Scientist: The target is a desulfoferrodoxin ferrous iron-binding domain-containing protein from Bacteroidota, possibly just one domain of it.

Target sequence: MKKIILPFIFLTLFALASKADPAKKVNLIYKSDTLSIEIVHPVKNANDHYIDLIIVLIDDKEFKTYKPKKQTNINAELMKIVIPKLKKGSEIVVKTRCNQFGNKNGSLDVQ

Starting antibody Fv: VH: EVQLLESGGGLVQPGGSLRLSCAASGFTVGKYYMSWVRQAPGKGLEWVSAISADGGGTYYADSVKGRFTISRDNSKNTLYLQMNSLRAEDTAVYYCAKHYNGEYYWGQGTLVTVSS VL: DIQMTQSPSSLSASVGDRVTITCRASQSDDSFINWYQQKPGKAPKLLIYADFLRHSGVPSRFSGSGSGTDFTLTISSLQPEDFATYYCQQESYSPITTFGQGTKVEIK

Here is the predicted structure of the unmutated complex.
């Protein structure tokens, strides 16, 4: 049986051991007016362990908020969003939250 | 509807022990992260402890490590906080809280007073 | 550890005033800020979660804003029922969390 005490501390700091289960990474690609979002979040059951909040910010302002009720598949939440033509230098930030616990963000400067 | 009812508070001498209970209804305790948060009279909120949904992770504020133990009994849908080696600074209202979708849902609190 | 510095610690304002309360986090990574209202003798009540989302039933005069390390709760037109103490809370990648020390809002 794997012990989740975080051995005292672990972070990842020690995180491997006992921390919340956020997404591992948020990958973003913007091209042809479309933002592709991949939230890497391996789970055993995509219907009860998933990303439950996705906030898309453009230049620090909310563009859109999504509240999924399940994950696309057991490895990731995937989505594509049409965003009207963005200017070079705009910053896209995607903030995500696991329904069990834990936050992870991704960012992209539009080229 | 989510409801959380804390109990087990009271007056206890320094060095003593007390166990708080939090009876939950409207959800299954073992499916959610659960926390204890306390508030000393006239002071702000202080997070105390949390337990993960699967029970494998327990978390404690430095001020209580080694003295307090969070646990739950899924058959009774109840969260517990065992408090040992109590000190005057542990005097507070203790709130049980459910964490769901990034939000805390709070109980009514139970008062623990530690004094001679 | 993340530290939350909340200001001011107290303020007095009149009905109808715009009130602003700020929180600064010592780190910015992967966090959401929640805001709570607490009236004497009651449990805290969630107002704002995820930096700026209003909790169900919260009046539209309450709003959250900010990014990075600096966050603000605004009450656009203070009402008599808004007398309370307000707390920010930072959540990040783990259940370990920190509350600001509180801001007491008094109505003149």
């Amino acid at each position: 049986m794997k012990k989740i005490i975080l051995p005292f501390i672990f972070l990842t700091l020690f995180a491997l051991a006992s921390k919340a289960d956020p997404a591992k990474k948020v990958n973003l690609i913007y091209k042809s007016d479309t933002l592709s979002i991949e939230i890497v979040h391996p789970v055993k059951n995509a219907n009860d362990h998933y990303i439950d909040l996705i906030i898309v910010l453009i230049d620090d302002k909310e563009f859109k908020t999504y509240k999924p009720k399940k994950q696309t598949n057991i490895n990731a939440e995937l989505m594509k969003i049409v965003i009207p033509k963005l200017k070079k230098g705009s910053e896209i930030v995607v903030k995500t939250r696991c329904n069990q616990f834990g936050n992870k963000n991704g960012s992209l400067d539009v080229q | 509807e989510v409801q959380l009812l804390e109990s087990g508070g009271g007056l206890v001498q320094p060095g003593g022990s007390l166990r708080l209970s939090c009876a939950a209804s409207g959800f299954t305790v073992g499916k959610y992260y659960m926390s204890w948060v306390r508030q000393a009279p006239g002071k702000g909120l202080e997070w105390v402890s949390a337990i993960s949904a699967d029970g494998g992770g327990t978390y404690y504020a430095d001020s209580v490590k080694g003295r307090f133990t969070i646990s739950r009994d899924n058959s009774k849908n109840t969260l517990y906080l065992q408090m040992n080696s109590l000190r005057a600074e542990d005097t507070a209202v203790y709130y049980c809280a459910k964490h769901y979708n990034g939000e805390y849902y709070w109980g009514q609190g139970t008062l623990v007073t530690v004094s001679s | 550890d993340i530290q939350m510095t909340q200001s001011p610690s107290s303020l007095s304002a009149s009905v109808g005033d715009r009130v602003t309360i700020t929180c600064r986090a010592s780190q910015s990574d992967d966090s959401f800020i929640n805001w709570y209202q607490q009236k004497p003798g009651k449990a805290p009540k969630l107002l704002i979660y995820a930096d700026f989302l209003r909790h169900s039933g919260v009046p539209s005069r309450f709003s959250g804003s900010g990014s990075g390390t600096d966050f603000t709760l605004t009450i656009s037109s203070l009402q008599p029922e808004d007398f309370a103490t307000y707390y920010c809370q930072q959540e990040s990648y783990s259940p370990i969390t920190t509350f600001g020390q509180g801001t007491k809002v008094e109505i003149k």

How does the antibody sit?

Colleague: All structures and binding effects here are computed, with no experimental measurements behind them. Numbering is sequential along each chain, and residues without a VH or VL label are the target's. VH Tyr33, VH His99 and VL Pro95 gather around the loop residue Phe101. VL Phe32 and VL Phe52 cover a strand surface around Ile55, while VL Asp30 and VL Asp51 form salt bridges with Lys104 and Lys95.

Scientist: In CDR-H3, VH Asn101 rests on Asp52 and its backbone hydrogen-bonds to Arg97. In CDR-L3, VL Tyr93 grazes Pro22 and the Phe101 loop. What do VH Asn101→Trp and VL Tyr93→Trp do?

Colleague: The predicted effect is strongly negative, and no reliable pose emerges. The bulky indoles may not fit, though either could be responsible.

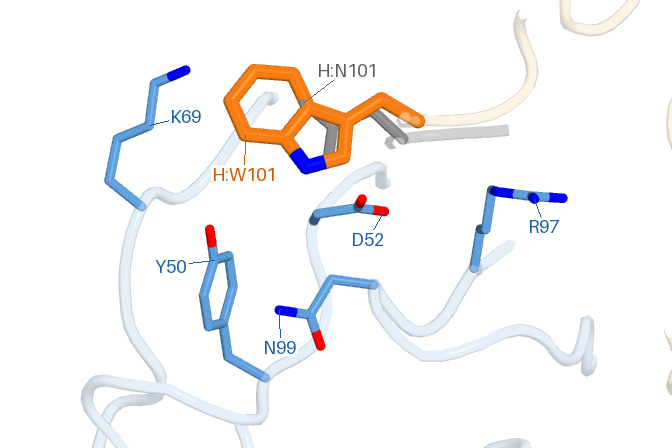
VH Asn101→Trp near Asp52 and Arg97, with the old side chain gray, the new one orange and target residues blue. Throughout, dashed lines are the polar contacts of just the one model drawn; some don't hold up in repeat predictions, and the text doesn't count them.

Scientist: What about VH Gly56→Glu with VH His99→Tyr? The CDR-H2 glycine has no lasting contact, and the CDR-H3 histidine lies against Phe101.

Colleague: This mutant is predicted to improve binding and becomes the parent. VH Tyr99 meets both Gln100 and Phe101, VH Tyr33 gains a hydrogen bond to Asp21, and VH Asn101 pairs backbones with Asn99. The larger ring plausibly covers the loop better, but VH Glu56 may contribute despite making no steady contact.

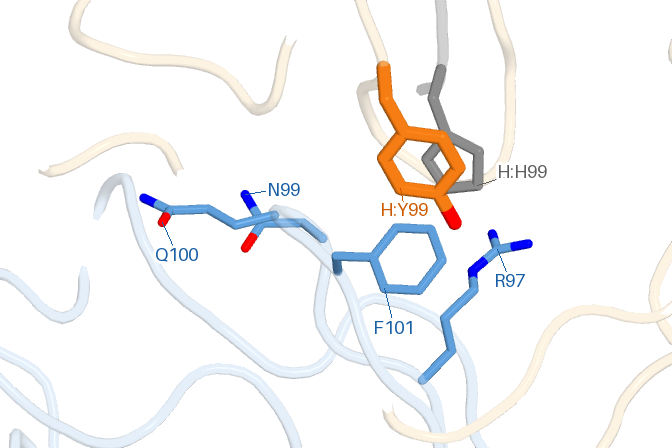
VH His99→Tyr beside Asn99, Gln100 and Phe101.

Scientist: VH Gly57 makes no stable contact, and VL Glu91 in CDR-L3 bonds to Asn103 through its backbone. How do VH Gly57→Asn and VL Glu91→Ile fare?

Colleague: They are predicted to impair binding. VH Asn57 reaches Lys19, and VL Ile91 keeps the bond while touching Phe101. However, VH Tyr100 loses its hydrogen bond to Asn99, and VL Phe52 leaves Leu57. Those losses may outweigh the gains.

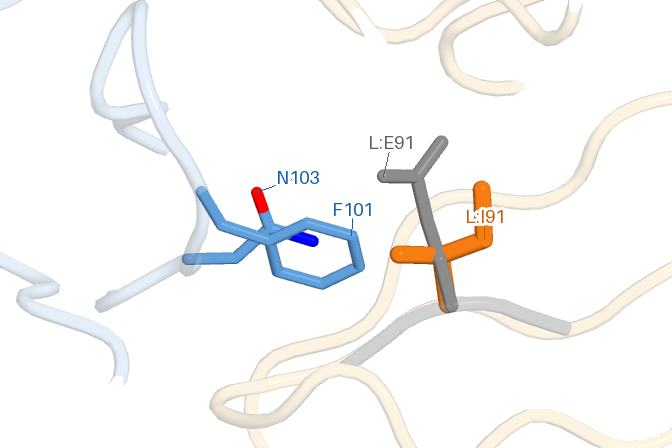
VL Glu91→Ile with Phe101 and Asn103.

Scientist: And VL Glu91→Leu with VL Ser92→His? Both original residues hold Asn103 through their backbones.

Colleague: The predicted effect is negative. The bonds survive, VL Leu91 touches Phe101, and VL Tyr93 settles against Pro22, so the contacts don't explain the decline.

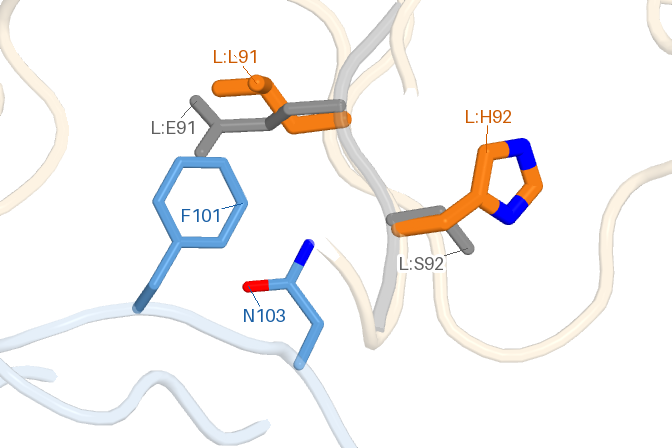
VL Glu91→Leu and VL Ser92→His with Phe101 and Asn103.

Scientist: VH Tyr33 in CDR-H1 bonds to Asp21 and lies against Gln100 and Phe101. VH Gly102 only brushes Asp52 and Arg97. What follows from VH Tyr33→Lys and VH Gly102→Arg?

Colleague: The pair is predicted to impair binding severely, leaving no trustworthy pose. Lysine gives up the aromatic face against Phe101, and arginine could crowd and repel Arg97. Either might account for it.

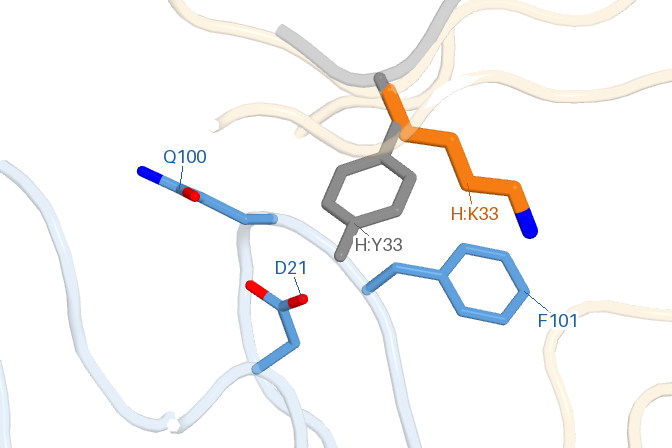
VH Tyr33→Lys, overlaid on the parent's pose, with Asp21, Gln100 and Phe101.

Scientist: VL Phe32 in CDR-L1 covers Leu53, Ile55, Lys95 and Asn103. VL Phe52 in CDR-L2 covers Ile55, Leu57 and Glu62. Suppose we take VL Phe32→Glu and VL Phe52→Asn?

Colleague: The predicted effect is sharply negative, and the complex cannot be placed with confidence. Polar side chains probably make poor partners for this largely hydrophobic patch.

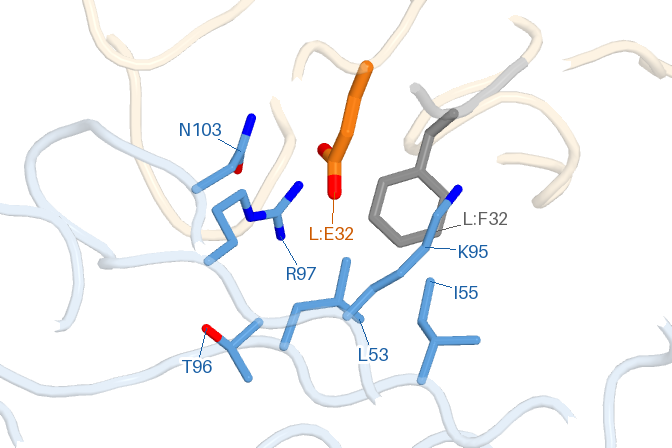
VL Phe32→Glu facing Leu53, Ile55, Lys95 and Asn103.

Scientist: VH Tyr100 touches and hydrogen-bonds to Asn99, while VL Ser92 bonds to Asn103. What about VH Tyr100→Leu with VL Ser92→Asn?

Colleague: That mutant is predicted to impair binding. VH Leu100, lacking a polar group, hardly reaches Asn99. VL Asn92 retains the backbone pairing with Asn103 but otherwise loses hydrogen bonding there. A looser hold on these asparagines is a likely cause.

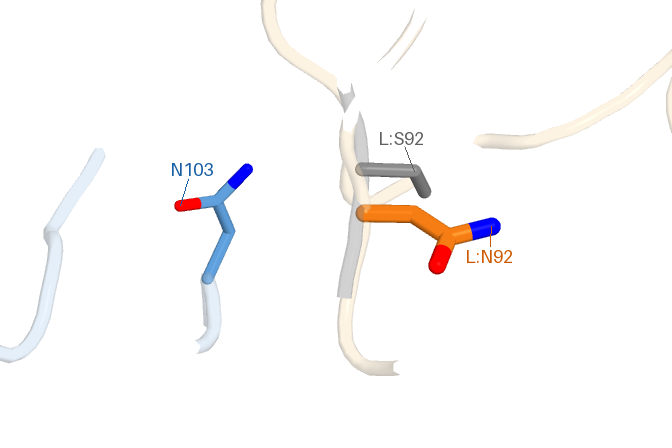
VL Ser92→Asn beside Asn103.

Scientist: In CDR-L1, VL Asp30 pairs with Lys104 and bonds to the Asn105 backbone. The VL Ser31 backbone bonds to Lys95. How do VL Asp30→Thr and VL Ser31→Gly compare?

Colleague: Their predicted effect is strongly negative. VL Gly31 keeps its bond, but VL Thr30 has no steady contact, and VH Tyr33 loses Asp21 and Gln100. Removing the carboxylate probably releases an anchor, and glycine may loosen the loop.

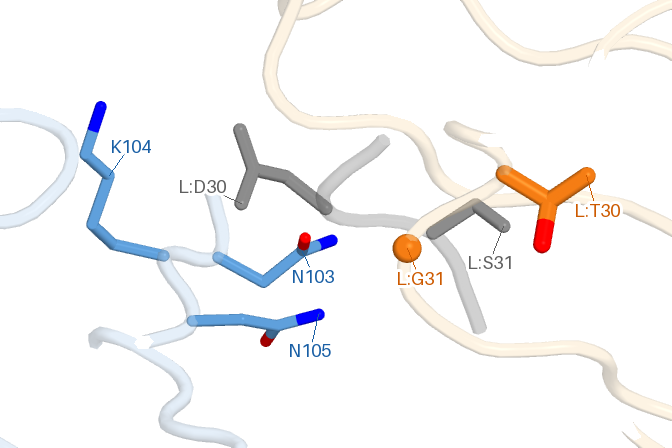
VL Asp30→Thr and VL Ser31→Gly near Asn103, Lys104 and Asn105.

Scientist: VL Tyr93 still skims the target, and VL Pro95 sits against Phe101. What happens with VL Tyr93→His and VL Pro95→Val?

Colleague: They are predicted to impair binding greatly. VL His93 meets Pro22 and bonds to the Asn103 backbone, but VL Val95 touches Ala20 instead of Phe101. VH Tyr33 again loses Asp21 and Gln100. Proline's rigid ring may be shaping CDR-L3 around Phe101.

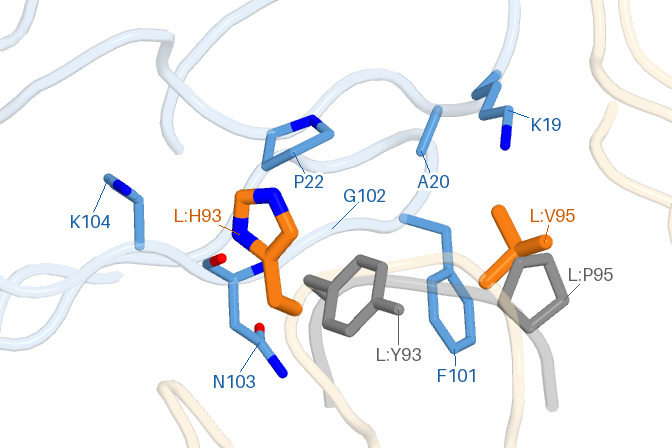
VL Tyr93→His and VL Pro95→Val with Ala20, Pro22, Phe101 and Asn103.

Scientist: And VL Tyr93→Ser alone, replacing that ring with its glancing contacts to Pro22, Phe101, Gly102 and Asn103?

Colleague: The predicted effect is positive, making this the new parent. Serine itself touches the target only lightly, but VL Asp30 gains a backbone hydrogen bond to Asn103. A smaller residue may let the neighboring loop settle closer.

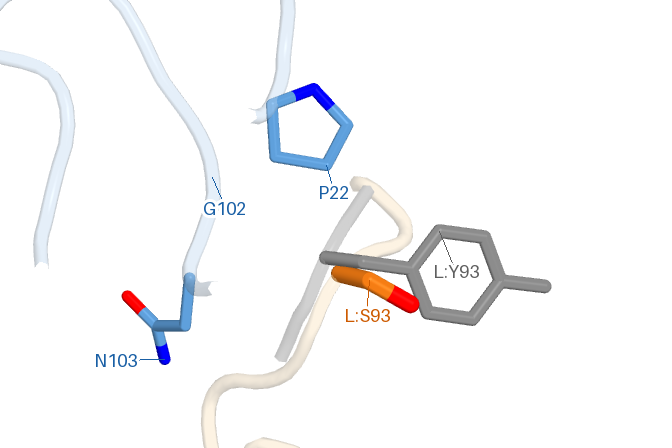
VL Tyr93→Ser near Pro22, Gly102 and Asn103.

Scientist: In CDR-H2, VH Asp54 now forms a salt bridge with Lys19, while VH Gly57 has no stable partner. What about VH Asp54→Tyr with VH Gly57→Asn?

Colleague: This combination is predicted to impair binding. The tyrosine merely grazes Asp48 and Gln100, and the asparagine finds no lasting contact. The lost salt bridge is a plausible cause, although VH Asn57 also appeared in an earlier unfavorable mutant.

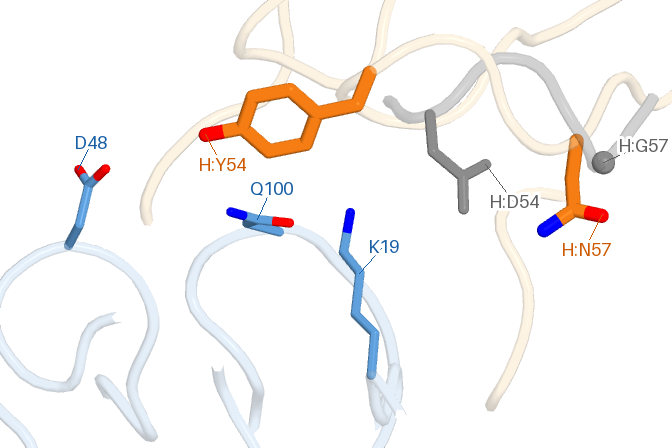
VH Asp54→Tyr and VH Gly57→Asn with Lys19, Asp48 and Gln100.

Scientist: VL Ser31 and VL Glu91 use their backbones to hold Lys95 and Asn103, respectively. How do VL Ser31→Ile and VL Glu91→Ile do?

Colleague: Here the predicted effect is negative. Both bonds persist, VL Ile91 meets Phe101, and VL Phe32 adds Thr96 and Arg97. These contacts offer no clear explanation.

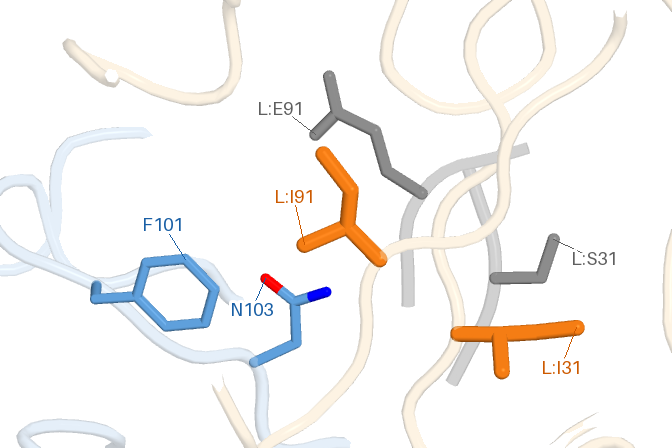
VL Ser31→Ile and VL Glu91→Ile, with Phe101 and Asn103 drawn.

Scientist: What if VL Glu91→Ile, at that same Asn103 contact, accompanies VL Ile96→Glu, where the isoleucine has no steady target contact?

Colleague: The mutant is predicted to impair binding. VL Ile91 again keeps its bond and touches Phe101, while VL Glu96 finds no partner. Every mutant with a hydrophobic replacement for VL Glu91 falls behind its parent. That suggests the glutamate matters, though it is never changed alone.

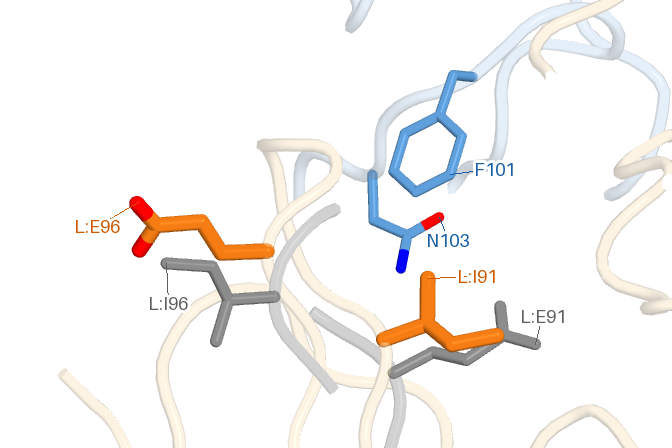
VL Glu91→Ile and VL Ile96→Glu, with Phe101 and Asn103 drawn.

Scientist: VH Tyr99 lies against Gln100 and Phe101, and VL Asp30 engages Asn103, Lys104 and Asn105. What about VH Tyr99→Lys with VL Asp30→Tyr?

Colleague: The predicted effect is heavily negative. VH Lys99 scarcely touches the loop, and both VH Tyr100 and VH Asn101 lose their bonds to Asn99. VL Tyr30 stays against Asn103 and Asn105 but gives up Lys104 and the Asn105 hydrogen bond. Both ends of this stretch seem less well held.

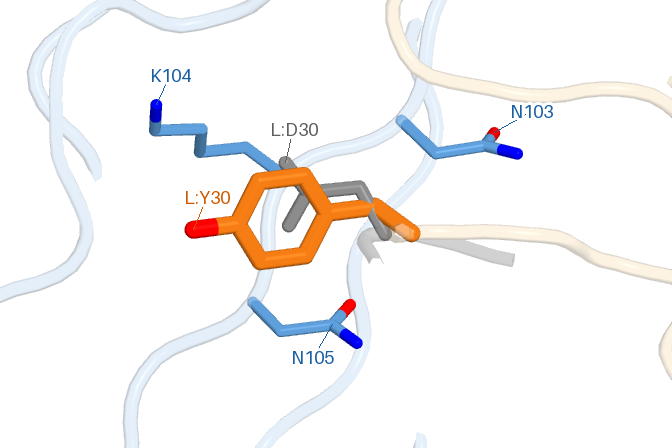
VL Asp30→Tyr beside Asn103, Lys104 and Asn105.

Scientist: VH Gly55 in CDR-H2 has no lasting contact, and VL Ser31 has its backbone bond to Lys95. What do VH Gly55→Glu and VL Ser31→Ile give?

Colleague: They are predicted to improve binding, and both are kept. VL Ile31 preserves the bond, VL Phe32 gains Arg97, and VL Glu91 touches Phe101, although VH Tyr33 loses Gln100. VH Glu55 makes no steady contact, but its charge may suit this lysine-rich target. Neither substitution can take the credit alone.

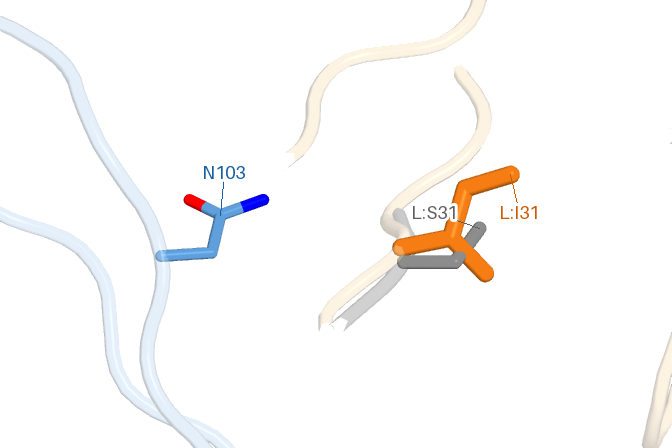
VL Ser31→Ile, with Asn103 drawn.

Scientist: Which design comes out best overall?

Colleague: That last mutant, which is predicted to improve binding greatly over the start. It carries VH Gly55→Glu, VH Gly56→Glu, VH His99→Tyr, VL Ser31→Ile and VL Tyr93→Ser. Its modelled interface is confident, with VL Ser93 now against Pro22, though VH Tyr99 is no longer among the steady contacts.

Final sequences: VH: EVQLLESGGGLVQPGGSLRLSCAASGFTVGKYYMSWVRQAPGKGLEWVSAISADEEGTYYADSVKGRFTISRDNSKNTLYLQMNSLRAEDTAVYYCAKYYNGEYYWGQGTLVTVSS VL: DIQMTQSPSSLSASVGDRVTITCRASQSDDIFINWYQQKPGKAPKLLIYADFLRHSGVPSRFSGSGSGTDFTLTISSLQPEDFATYYCQQESSSPITTFGQGTKVEIK

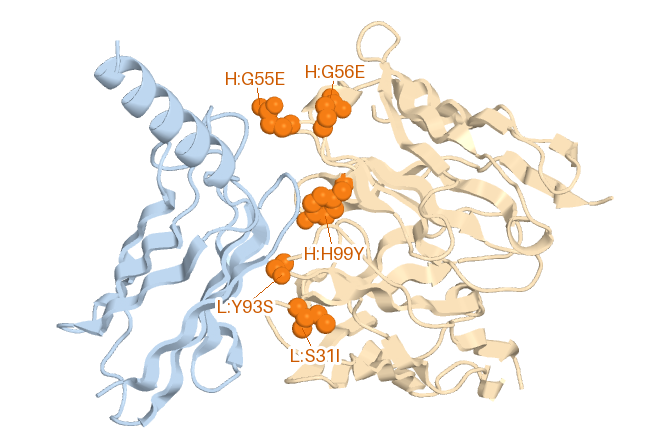
The whole final complex, with the target pale blue, the antibody pale orange and side chains that differ from the start as orange spheres.

Scientist: So what does this target want from a binder?

Colleague: The predictions favor rings on its hydrophobic surfaces: VH Tyr33 and VL Pro95 against Phe101, and VL Phe32 and VL Phe52 over Leu53, Ile55 and Leu57. They favor acidic side chains near its lysines, with VL Asp30 beside Lys104 and VL Asp51 paired with Lys95. Backbone hydrogen bonds from VL positions 30, 91 and 92 hold Asn103. A small residue suits VL position 93, and glutamates in CDR-H2 are at least compatible.

They argue against trading the interface rings for charged or small polar side chains, removing VL Asp30, VH Asp54 or VL Glu91, and adding bulk at VH positions 101 and 102. Those warnings come from paired substitutions, so each position's share is uncertain. Extra contacts alone are a poor guide, since several mutants gain them and are still predicted to impair binding.